The target is a LysR family substrate-binding domain-containing protein from Enterobacteriaceae.

Target sequence: MVVKINDSVNVVIIVKIFKERMLLAYPSEWRWPDNKKPQYLRELQDLDFIWIPRTAAPAWHDRLIHCFFKAGFTPRSVMQGVDAVSMLTLVSAGMGCTIVAEGTQHLAPPNVTFSTLVDLDLIQEWELVWQKNRCSEVLKKLIKLI

Starting binder sequence: MDIDLPPPEPGRPPVLSIQVRPEGEPPDPYDDVYEAYLRLRGLPPVRPVTAVVPDTGKTDDELLAEMLAALRALIEAGHRYPGVDVRLIPERR

Predicted complex (target, then binder):
Amino acid sequence: MVVKINDSVNVVIIVKIFKERMLLAYPSEWRWPDNKKPQYLRELQDLDFIWIPRTAAPAWHDRLIHCFFKAGFTPRSVMQGVDAVSMLTLVSAGMGCTIVAEGTQHLAPPNVTFSTLVDLDLIQEWELVWQKNRCSEVLKKLIKLI
Amino acid sequence: MDIDLPPPEPGRPPVLSIQVRPEGEPPDPYDDVYEAYLRLRGLPPVRPVTAVVPDTGKTDDELLAEMLAALRALIEAGHRYPGVDVRLIPERR
């Protein structure tokens, strides 16, 4: 990507985008029909959910709700957390389930189980941005490792 | 390294800048190139949170390990707030 600083100077910027899938997090003591972890959003229609308030992340909240709407239902919200750690703590206490990014698993307290949902079309992104002409050997090594 | 992100502003994801600086020197406060990138993307201006890796005679492997630690800390902080897009601007001086 070329970025103009002024009429005489152009800088090449490189952007690398990383994507994480979203997982269902639920209390480990929950039992599922036929002892099979859930795979589809509609299997969750009668469960209690823990969310962050819409005001904290309106666009993300609306994308999440749209996934449930496409699956044919609106999730029942019973509690609100302020961040992923607080939501996973409530899940650990058996208060409901939630949706978190795949990388959040390492923050989970005991008694939280994670499951992949086939029809959860929600992605968390992050990006790494650097100048091509200011790419030191250390930065090149960093980029190769990720 | 422990990085505390400011509370997310609606529609404005947090941004981390990683700078390698001589020991005791503060981060560079501005990045003209990153601001021009934001304008090209049609994004509002954002002042990044800067993690400074001190360059005190460190080897490239030591600097790499500290830059990786800073990157992991930012990703972990971004995981605390669902729906927050994370952007990284790694720099060497």

Nothing here is measured in a lab: every structure is computed, and each effect is judged by a prediction model's score for the interface.

## Candidate 1

What do L16F, in the binder's first strand, and Y37M, in its first helix, do to the starting design?

Prediction: The pair is superior by the score and becomes the reference. Y37 lies against target M1, I13, V15 and V129 and hydrogen-bonds to target E127. M37 gives up that bond, keeps target M1 and reaches target V12 and I14, while binder V33 and Y34 pick up target V3 and W130. Flexible methionine may let the helix settle differently on this nonpolar surface. Position 16 makes no lasting contact either way, but its contribution cannot be separated out.

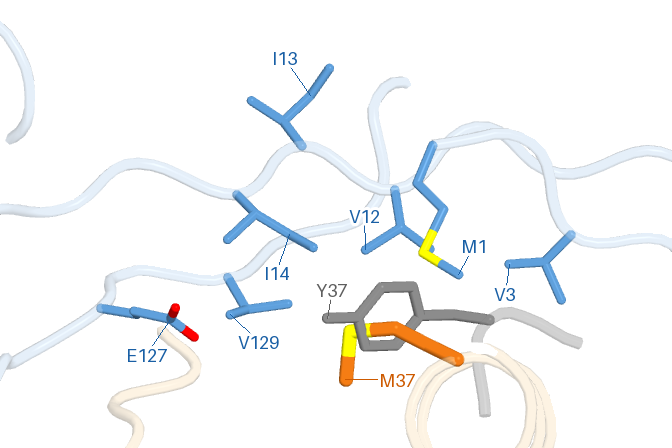
Y37M near target M1, V12, I13, I14 and E127, with the old side chain gray, the new one orange and target residues blue. In every panel, a dashed line is a polar contact in that particular model; some don't hold up in repeat predictions, and the text doesn't count them.

## Candidate 2

How does the binder fare with I75A in its second helix, L88V in its third strand and R92M near its end?

Prediction: It is predicted to bind worse, so the reference stays. A75 keeps target W126 but loses target F18. V88 retains the backbone hydrogen bonds to target E127 and V129 but no longer reaches target W126. M92 adds contact with target S136 and V138, yet the two shorter side chains plausibly leave the aromatic patch less well covered.

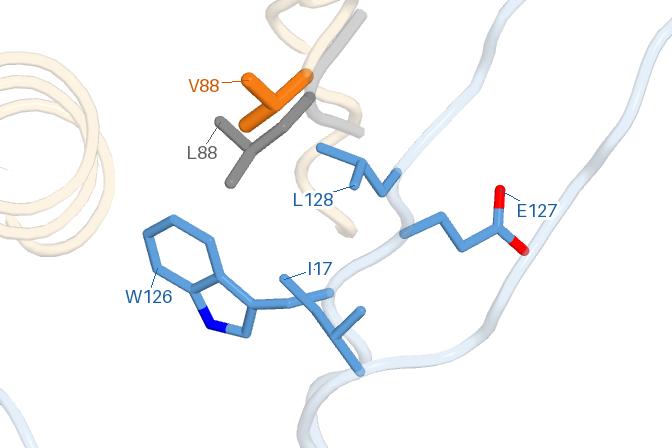
L88V beside target I17, W126, E127 and L128.

## Candidate 3

What follows from A65R in the second helix, V84A in the loop after it and R87I in the third strand?

Prediction: Together they are predicted to strengthen binding, and all three pass into the new reference. R87 forms a salt bridge with target E127. I87 instead lies against target W126 and L128 and makes backbone hydrogen bonds to target E127 and V129, the role previously held by binder L88. The strand appears to slip by one residue, placing a branched, strand-friendly side chain on a nonpolar surface.

A84 keeps the backbone bond to target Q124, and R65 has no persistent contact. Binder F16, L71 and E76 gain target W126, I17 and H106, respectively, though a few other contacts lapse. No single mutation can claim the gain.

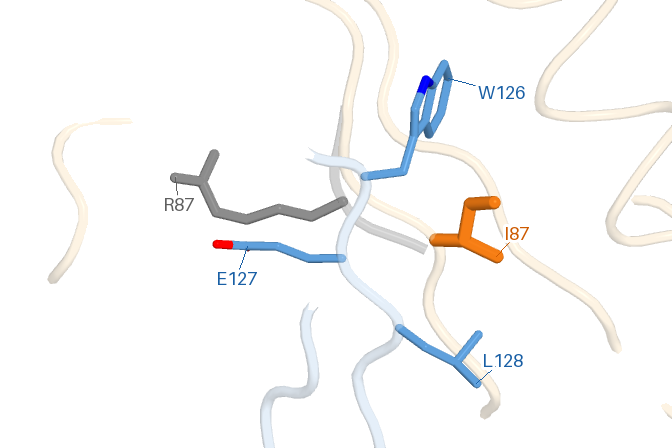
R87I with target W126, E127 and L128.

## Candidate 4

What happens with L71R in the second helix and A84V in the following loop?

Prediction: The candidate is far inferior by the score. L71 rests on target I17, whereas R71 only grazes target I17 and F18. V84 keeps its backbone bond and adds target W126, but the binder shifts and its V33 loses target V3 and I5. A charge facing nonpolar residues is the likelier problem, since earlier references tolerate valine at 84.

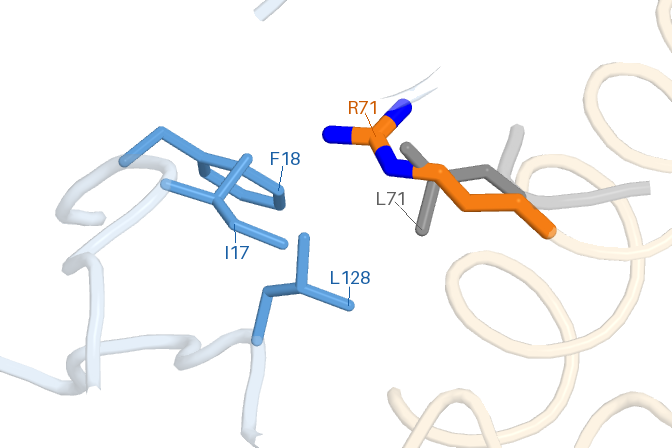
L71R near target I17, F18 and L128.

## Candidate 5

How do the neighboring second-helix mutations L63G and L64F affect the design?

Prediction: They are predicted to weaken binding greatly. Without a side chain, G63 all but loses target V138, and glycine tends to destabilize helices. F64 meets the same target residues as leucine, K141, L142 and L145, so its ring finds no new partner. Some contacts appear elsewhere, including a salt bridge from binder D61 to target K141, without making up the loss.

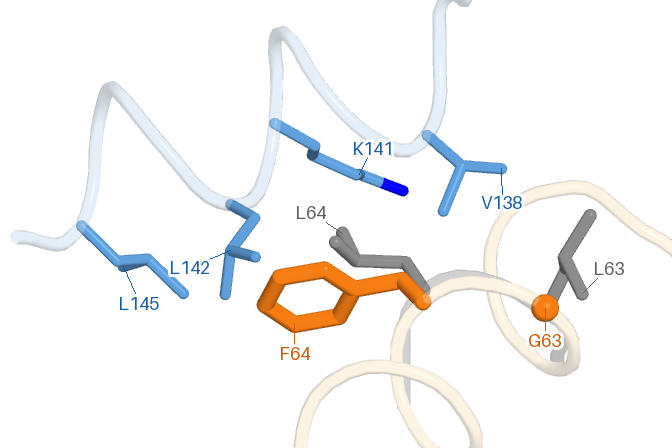
L63G and L64F opposite target V138, K141, L142 and L145.

## Candidate 6

What is the effect of D31Q, just before the first helix, with L64D and L68F in the second?

Prediction: The set is predicted to be strongly deleterious. Q31 trades a salt bridge with target R134 for a hydrogen bond to target Q131. D64 loses target L142 and L145 and scarcely reaches target K141, despite their opposite charges. F68 adds target L145, but binder D60 and L63 leave target V138. Short, charged aspartate probably suits this greasy helix face poorly.

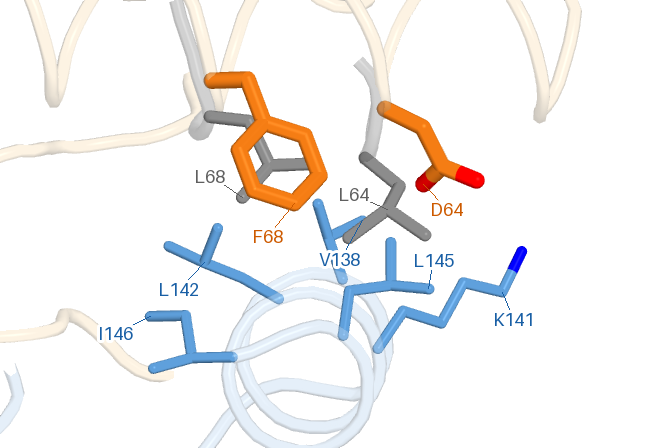
L64D and L68F facing target V138, K141, L142, L145 and I146.

## Candidate 7

Where do V33Y in the first helix and E91L in the terminal loop leave the binder?

Prediction: It is predicted to bind far worse, and the model cannot place it reliably. In the reference, V33 nestles among target V3, I5, N10 and Q131, while E91 hydrogen-bonds to target S136 and, through the backbone, to target R134. Tyrosine may be too large for the first site, and leucine has no polar side chain for the second, but neither explanation can be checked.

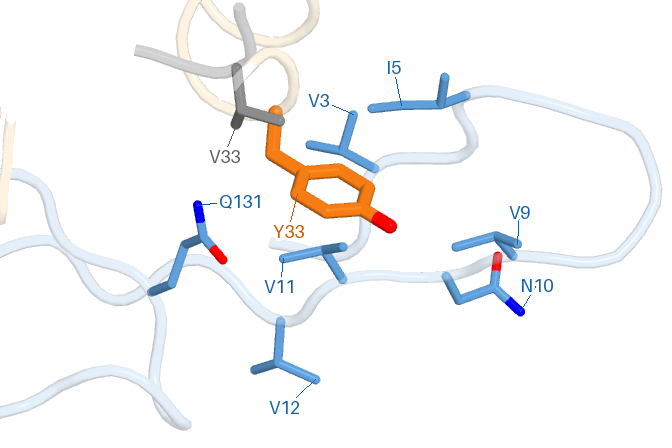
V33Y among target V3, I5, N10 and Q131.

## Candidate 8

What comes of L68Q in the second helix and L88Y in the third strand?

Prediction: Binding is predicted to weaken sharply. The binder adopts a different pose, in which Y88 has no regular partner, whereas L88 lies on target V129. Q68 keeps target L142 and adds target L145, but brings a polar amide to a hydrocarbon surface. Either mutation could be responsible.

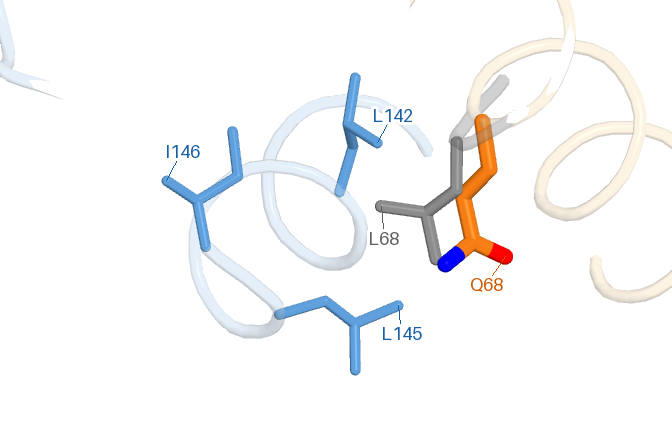
L68Q beside target L142, L145 and I146.

## Candidate 9

How does the second helix respond to L63Y, L64M and E76D?

Prediction: This combination is much inferior by the score. Y63 still meets target V138, and M64 still meets target K141, L142 and L145. The shorter D76 hardly reaches target H106, and binder D60 loses target V138. These modest contact changes do not readily explain so large a drop.

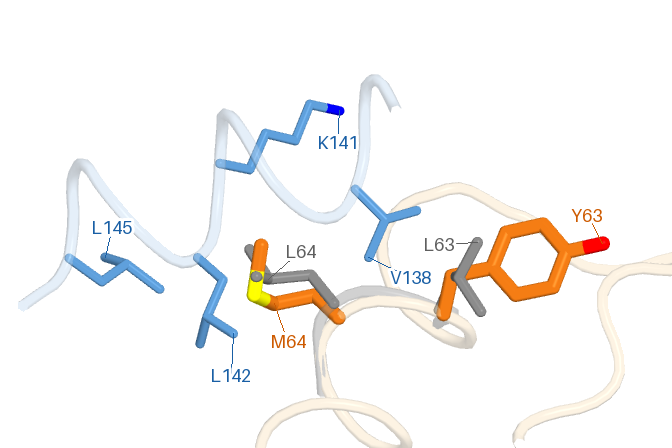
L63Y and L64M against target V138, K141, L142 and L145.

## Candidate 10

What do I75L, E76S and H79L do at the far end of that helix?

Prediction: They are predicted to be highly deleterious. L75 preserves contact with target F18 and W126, but S76 falls away from target H106. H79 hydrogen-bonds to target E20 and the backbone of target G103, and also touches target T104 and H106. L79 merely touches target G103. Losing a ring that both fills space and forms hydrogen bonds is a likely contributor.

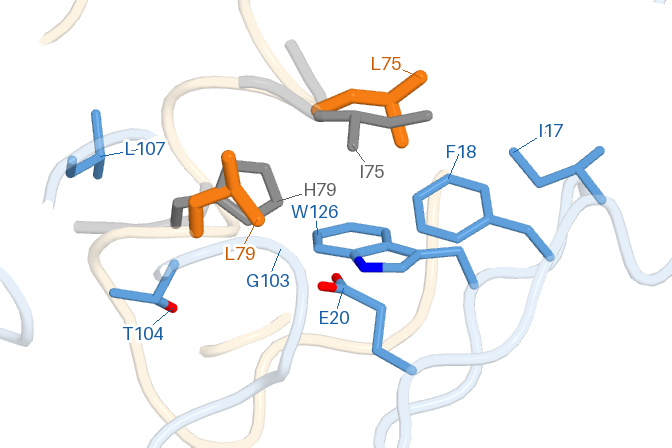
H79L and I75L near target F18, E20, G103, T104 and W126.

## Candidate 11

What results from R41Q in the first helix, A84I in the loop and L88P in the third strand?

Prediction: The binder is predicted to bind much worse, with no dependable placement. Glutamine cannot reproduce the salt bridge from R41 to target E127, and isoleucine adds bulk where A84 bonds through its backbone to target Q124. Proline, replacing a leucine that touches target V129, lacks a backbone NH and could distort the pairing strand. These reasons rest on the reference structure alone.

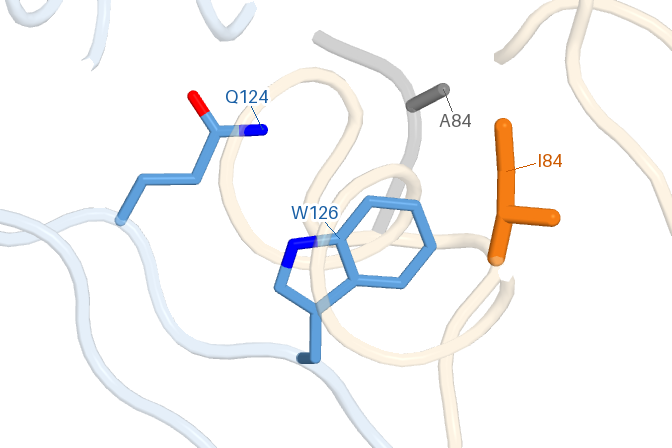
A84I near target Q124 and W126, with the variant overlaid on the reference pose.

## Candidate 12

How do V86Q in the third strand and I89W just beyond it compare with the reference?

Prediction: They are far inferior by the score. I89 lies against target L128 and L139 and makes a backbone bond to target V129. In a shifted pose, W89 loses all three and touches target Q131 instead, suggesting that its ring does not fit the original site. Q86 loses the faint contacts that valine makes with target W126, E127 and V129.

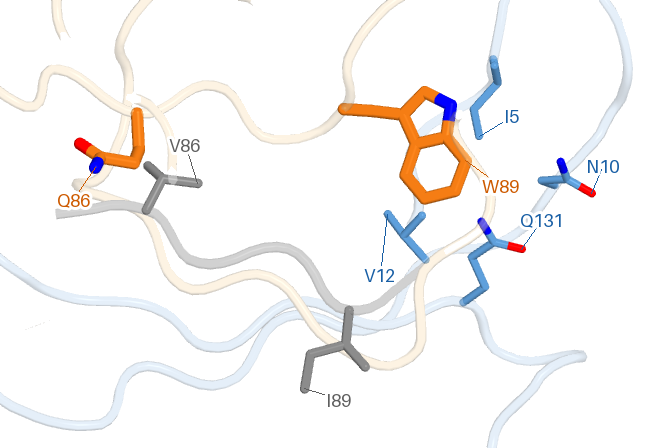
I89W and V86Q with target I5, N10, V12 and Q131, the old binder overlaid on the new pose.

## Candidate 13

What changes with L68E in the second helix and E91I in the terminal loop?

Prediction: The pair is predicted to weaken binding. E68 still touches target L142, though it now presents a charge to that leucine. I91 loses the hydrogen bonds to target R134 and S136 and the contact with target L139. The tail seems to rely on a polar attachment that isoleucine cannot supply.

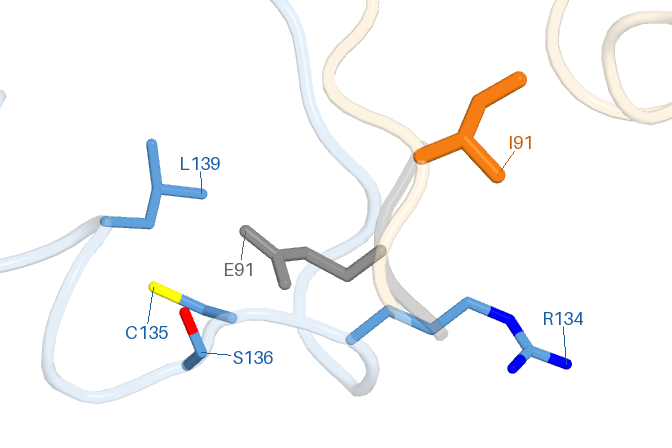
E91I beside target R134, C135, S136 and L139.

## Candidate 14

What is the outcome of V33A in the first helix with I75R in the second?

Prediction: The candidate is inferior by the score. A33 loses target V3 and N10 and only brushes target I5 and Q131. R75 keeps target F18 and W126, presumably through its long hydrocarbon stem, and adds a salt bridge to target E20. The underfilled site at 33 is the more evident cost, although the effects are not separated.

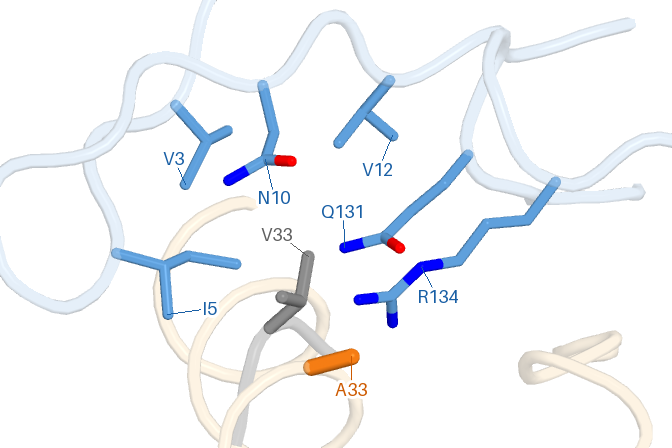
V33A among target V3, I5, N10 and Q131.

## Candidate 15

How does the terminal loop fare with I89A and E91R?

Prediction: These mutations are predicted to be strongly deleterious. A89 keeps the backbone bond to target V129 and touches target W130, but no longer reaches target L128 or L139. R91 loses the hydrogen bonds of E91 and brings positive charge close to target R134. Poor filling and repulsion may both contribute, and the binder shifts, with its V33 losing target V3 and N10.

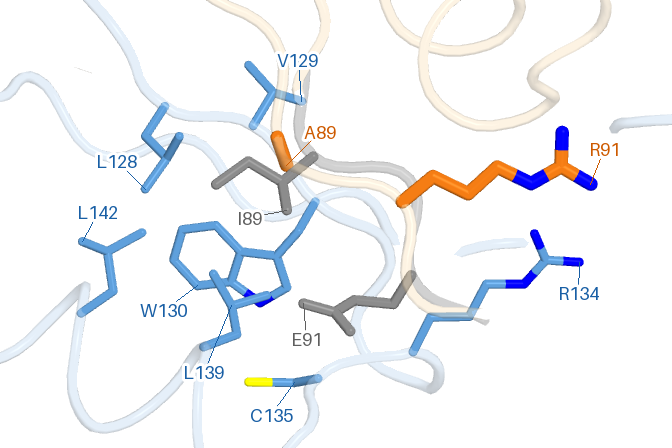
I89A and E91R near target L128, V129, W130, R134 and L139.

## Candidate 16

What follows from D32L in the first helix, D85M just before the third strand and I87Y within it?

Prediction: Much worse binding is predicted. L32 touches target I5 as aspartate does. M85 loses target W126 and the backbone bond to target E127. Y87 touches only target E127, giving up target W126 and L128 and the backbone bonds to target E127 and V129. The strand pairing appears to come apart, perhaps because the bulkier residues cannot hold its alignment.

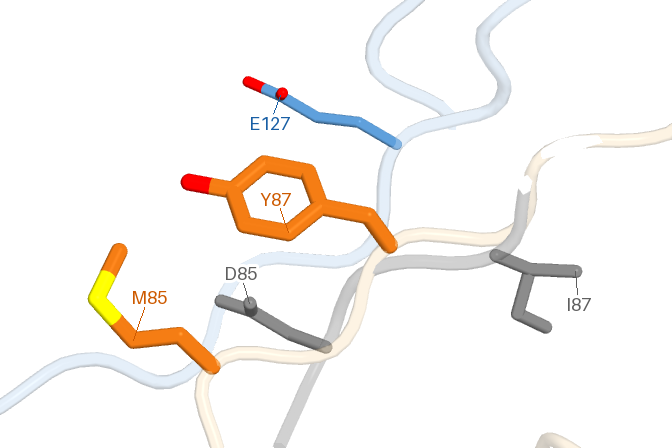
I87Y and D85M near target E127, with the old binder overlaid on the new pose.

## Candidate 17

What do F16M in the first strand and V33A in the first helix do together?

Prediction: They are predicted to weaken binding. M16 keeps contact with target W126, but A33 retains only target Q131 out of valine's partners. Binder A36 gains target V3, while binder R41 loses target M1. V33A also accompanies the decline in candidate 14, which supports, without proving, the idea that alanine is too small here.

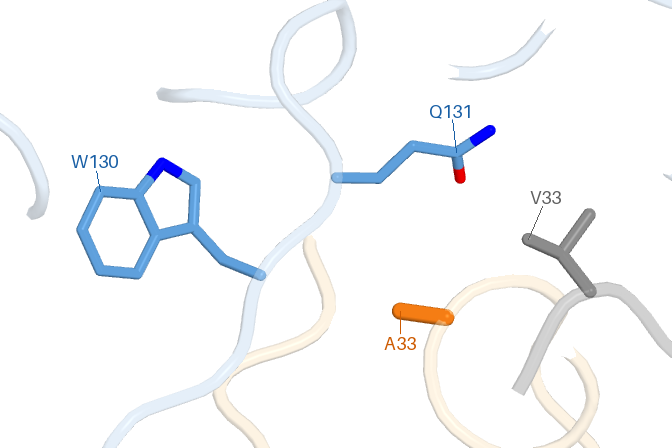
V33A near target W130 and Q131, with the old binder overlaid on the new pose.

## Candidate 18

How does the design respond to F16T in the first strand, D60F in the second helix and L88S in the third strand?

Prediction: It is greatly inferior by the score, and its position on the target is uncertain. In the reference, F16 touches target W126, D60 touches target V138 and L88 touches target V129. Threonine and serine shrink two nonpolar side chains, and phenylalanine removes a charge that may stabilize the start of the helix. The cause remains unresolved.

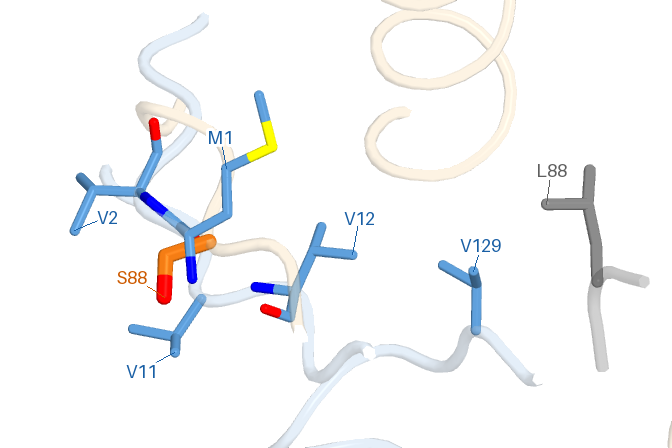
L88S near target M1, V2, V11, V12 and V129, with the variant overlaid on the reference pose.

## Candidate 19

What is the effect of L74F and I75M in the second helix with A84F in the following loop?

Prediction: The set is predicted to be deleterious. F74, like leucine, only skims target W126, and M75 keeps target F18 and W126. F84 loses the backbone bond to target Q124, although binder D85 now hydrogen-bonds to that residue, and binder L71 loses target I17. The added bulk may displace neighbors without improving the fit.

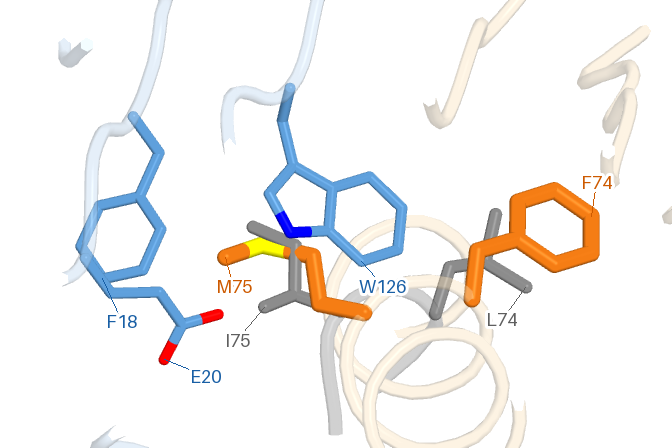
I75M and L74F near target F18, E20 and W126.

## What the predictions favor

The best design is candidate 3, carrying L16F, Y37M, A65R, V84A and R87I. It is predicted to bind far better than the starting design, with a confidently modelled interface.

Final binder sequence: MDIDLPPPEPGRPPVFSIQVRPEGEPPDPYDDVYEAMLRLRGLPPVRPVTAVVPDTGKTDDELLREMLAALRALIEAGHRYPGADVILIPERR

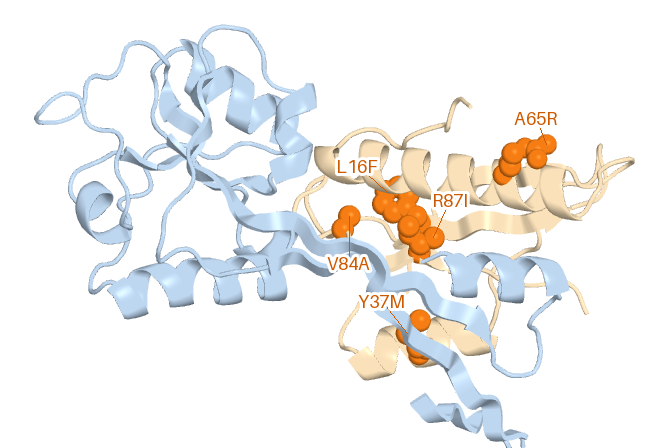
The final complex, with the target pale blue, the binder pale orange and side chains that differ from the start as orange spheres.

Mutations are always tested in groups, so preferences at single positions are inferences. The predictions favor a binder strand paired with target E127 and V129 through the backbones of D85, I87 and I89. Isoleucines at 87 and 89 cover target W126, L128 and L139, with leucine at 88 on target V129 and a small residue at 84. Beyond the strand, an acidic residue at 91 suits target R134 and S136.

On the binder's first helix, the favored residues are valine at 33 for the site around target V3 and I5, methionine at 37 against target M1, and arginine at 41 for target E127. The second helix does best with leucines at 63, 64 and 68 along target V138, L142 and L145, and with L71 and I75 over target I17 and F18. It ends in polar contacts, with glutamate at 76 near target H106 and histidine at 79 bonding to target E20 and G103.

The predictions disfavor charges at 64, 68 and 71, positive charge at 91, alanine or aromatic rings at 33 and 89, and glycine or proline within the contacting helix or strand. Well-fitted, medium-sized nonpolar side chains, intact backbone pairing and a few polar anchors give the best predicted binding.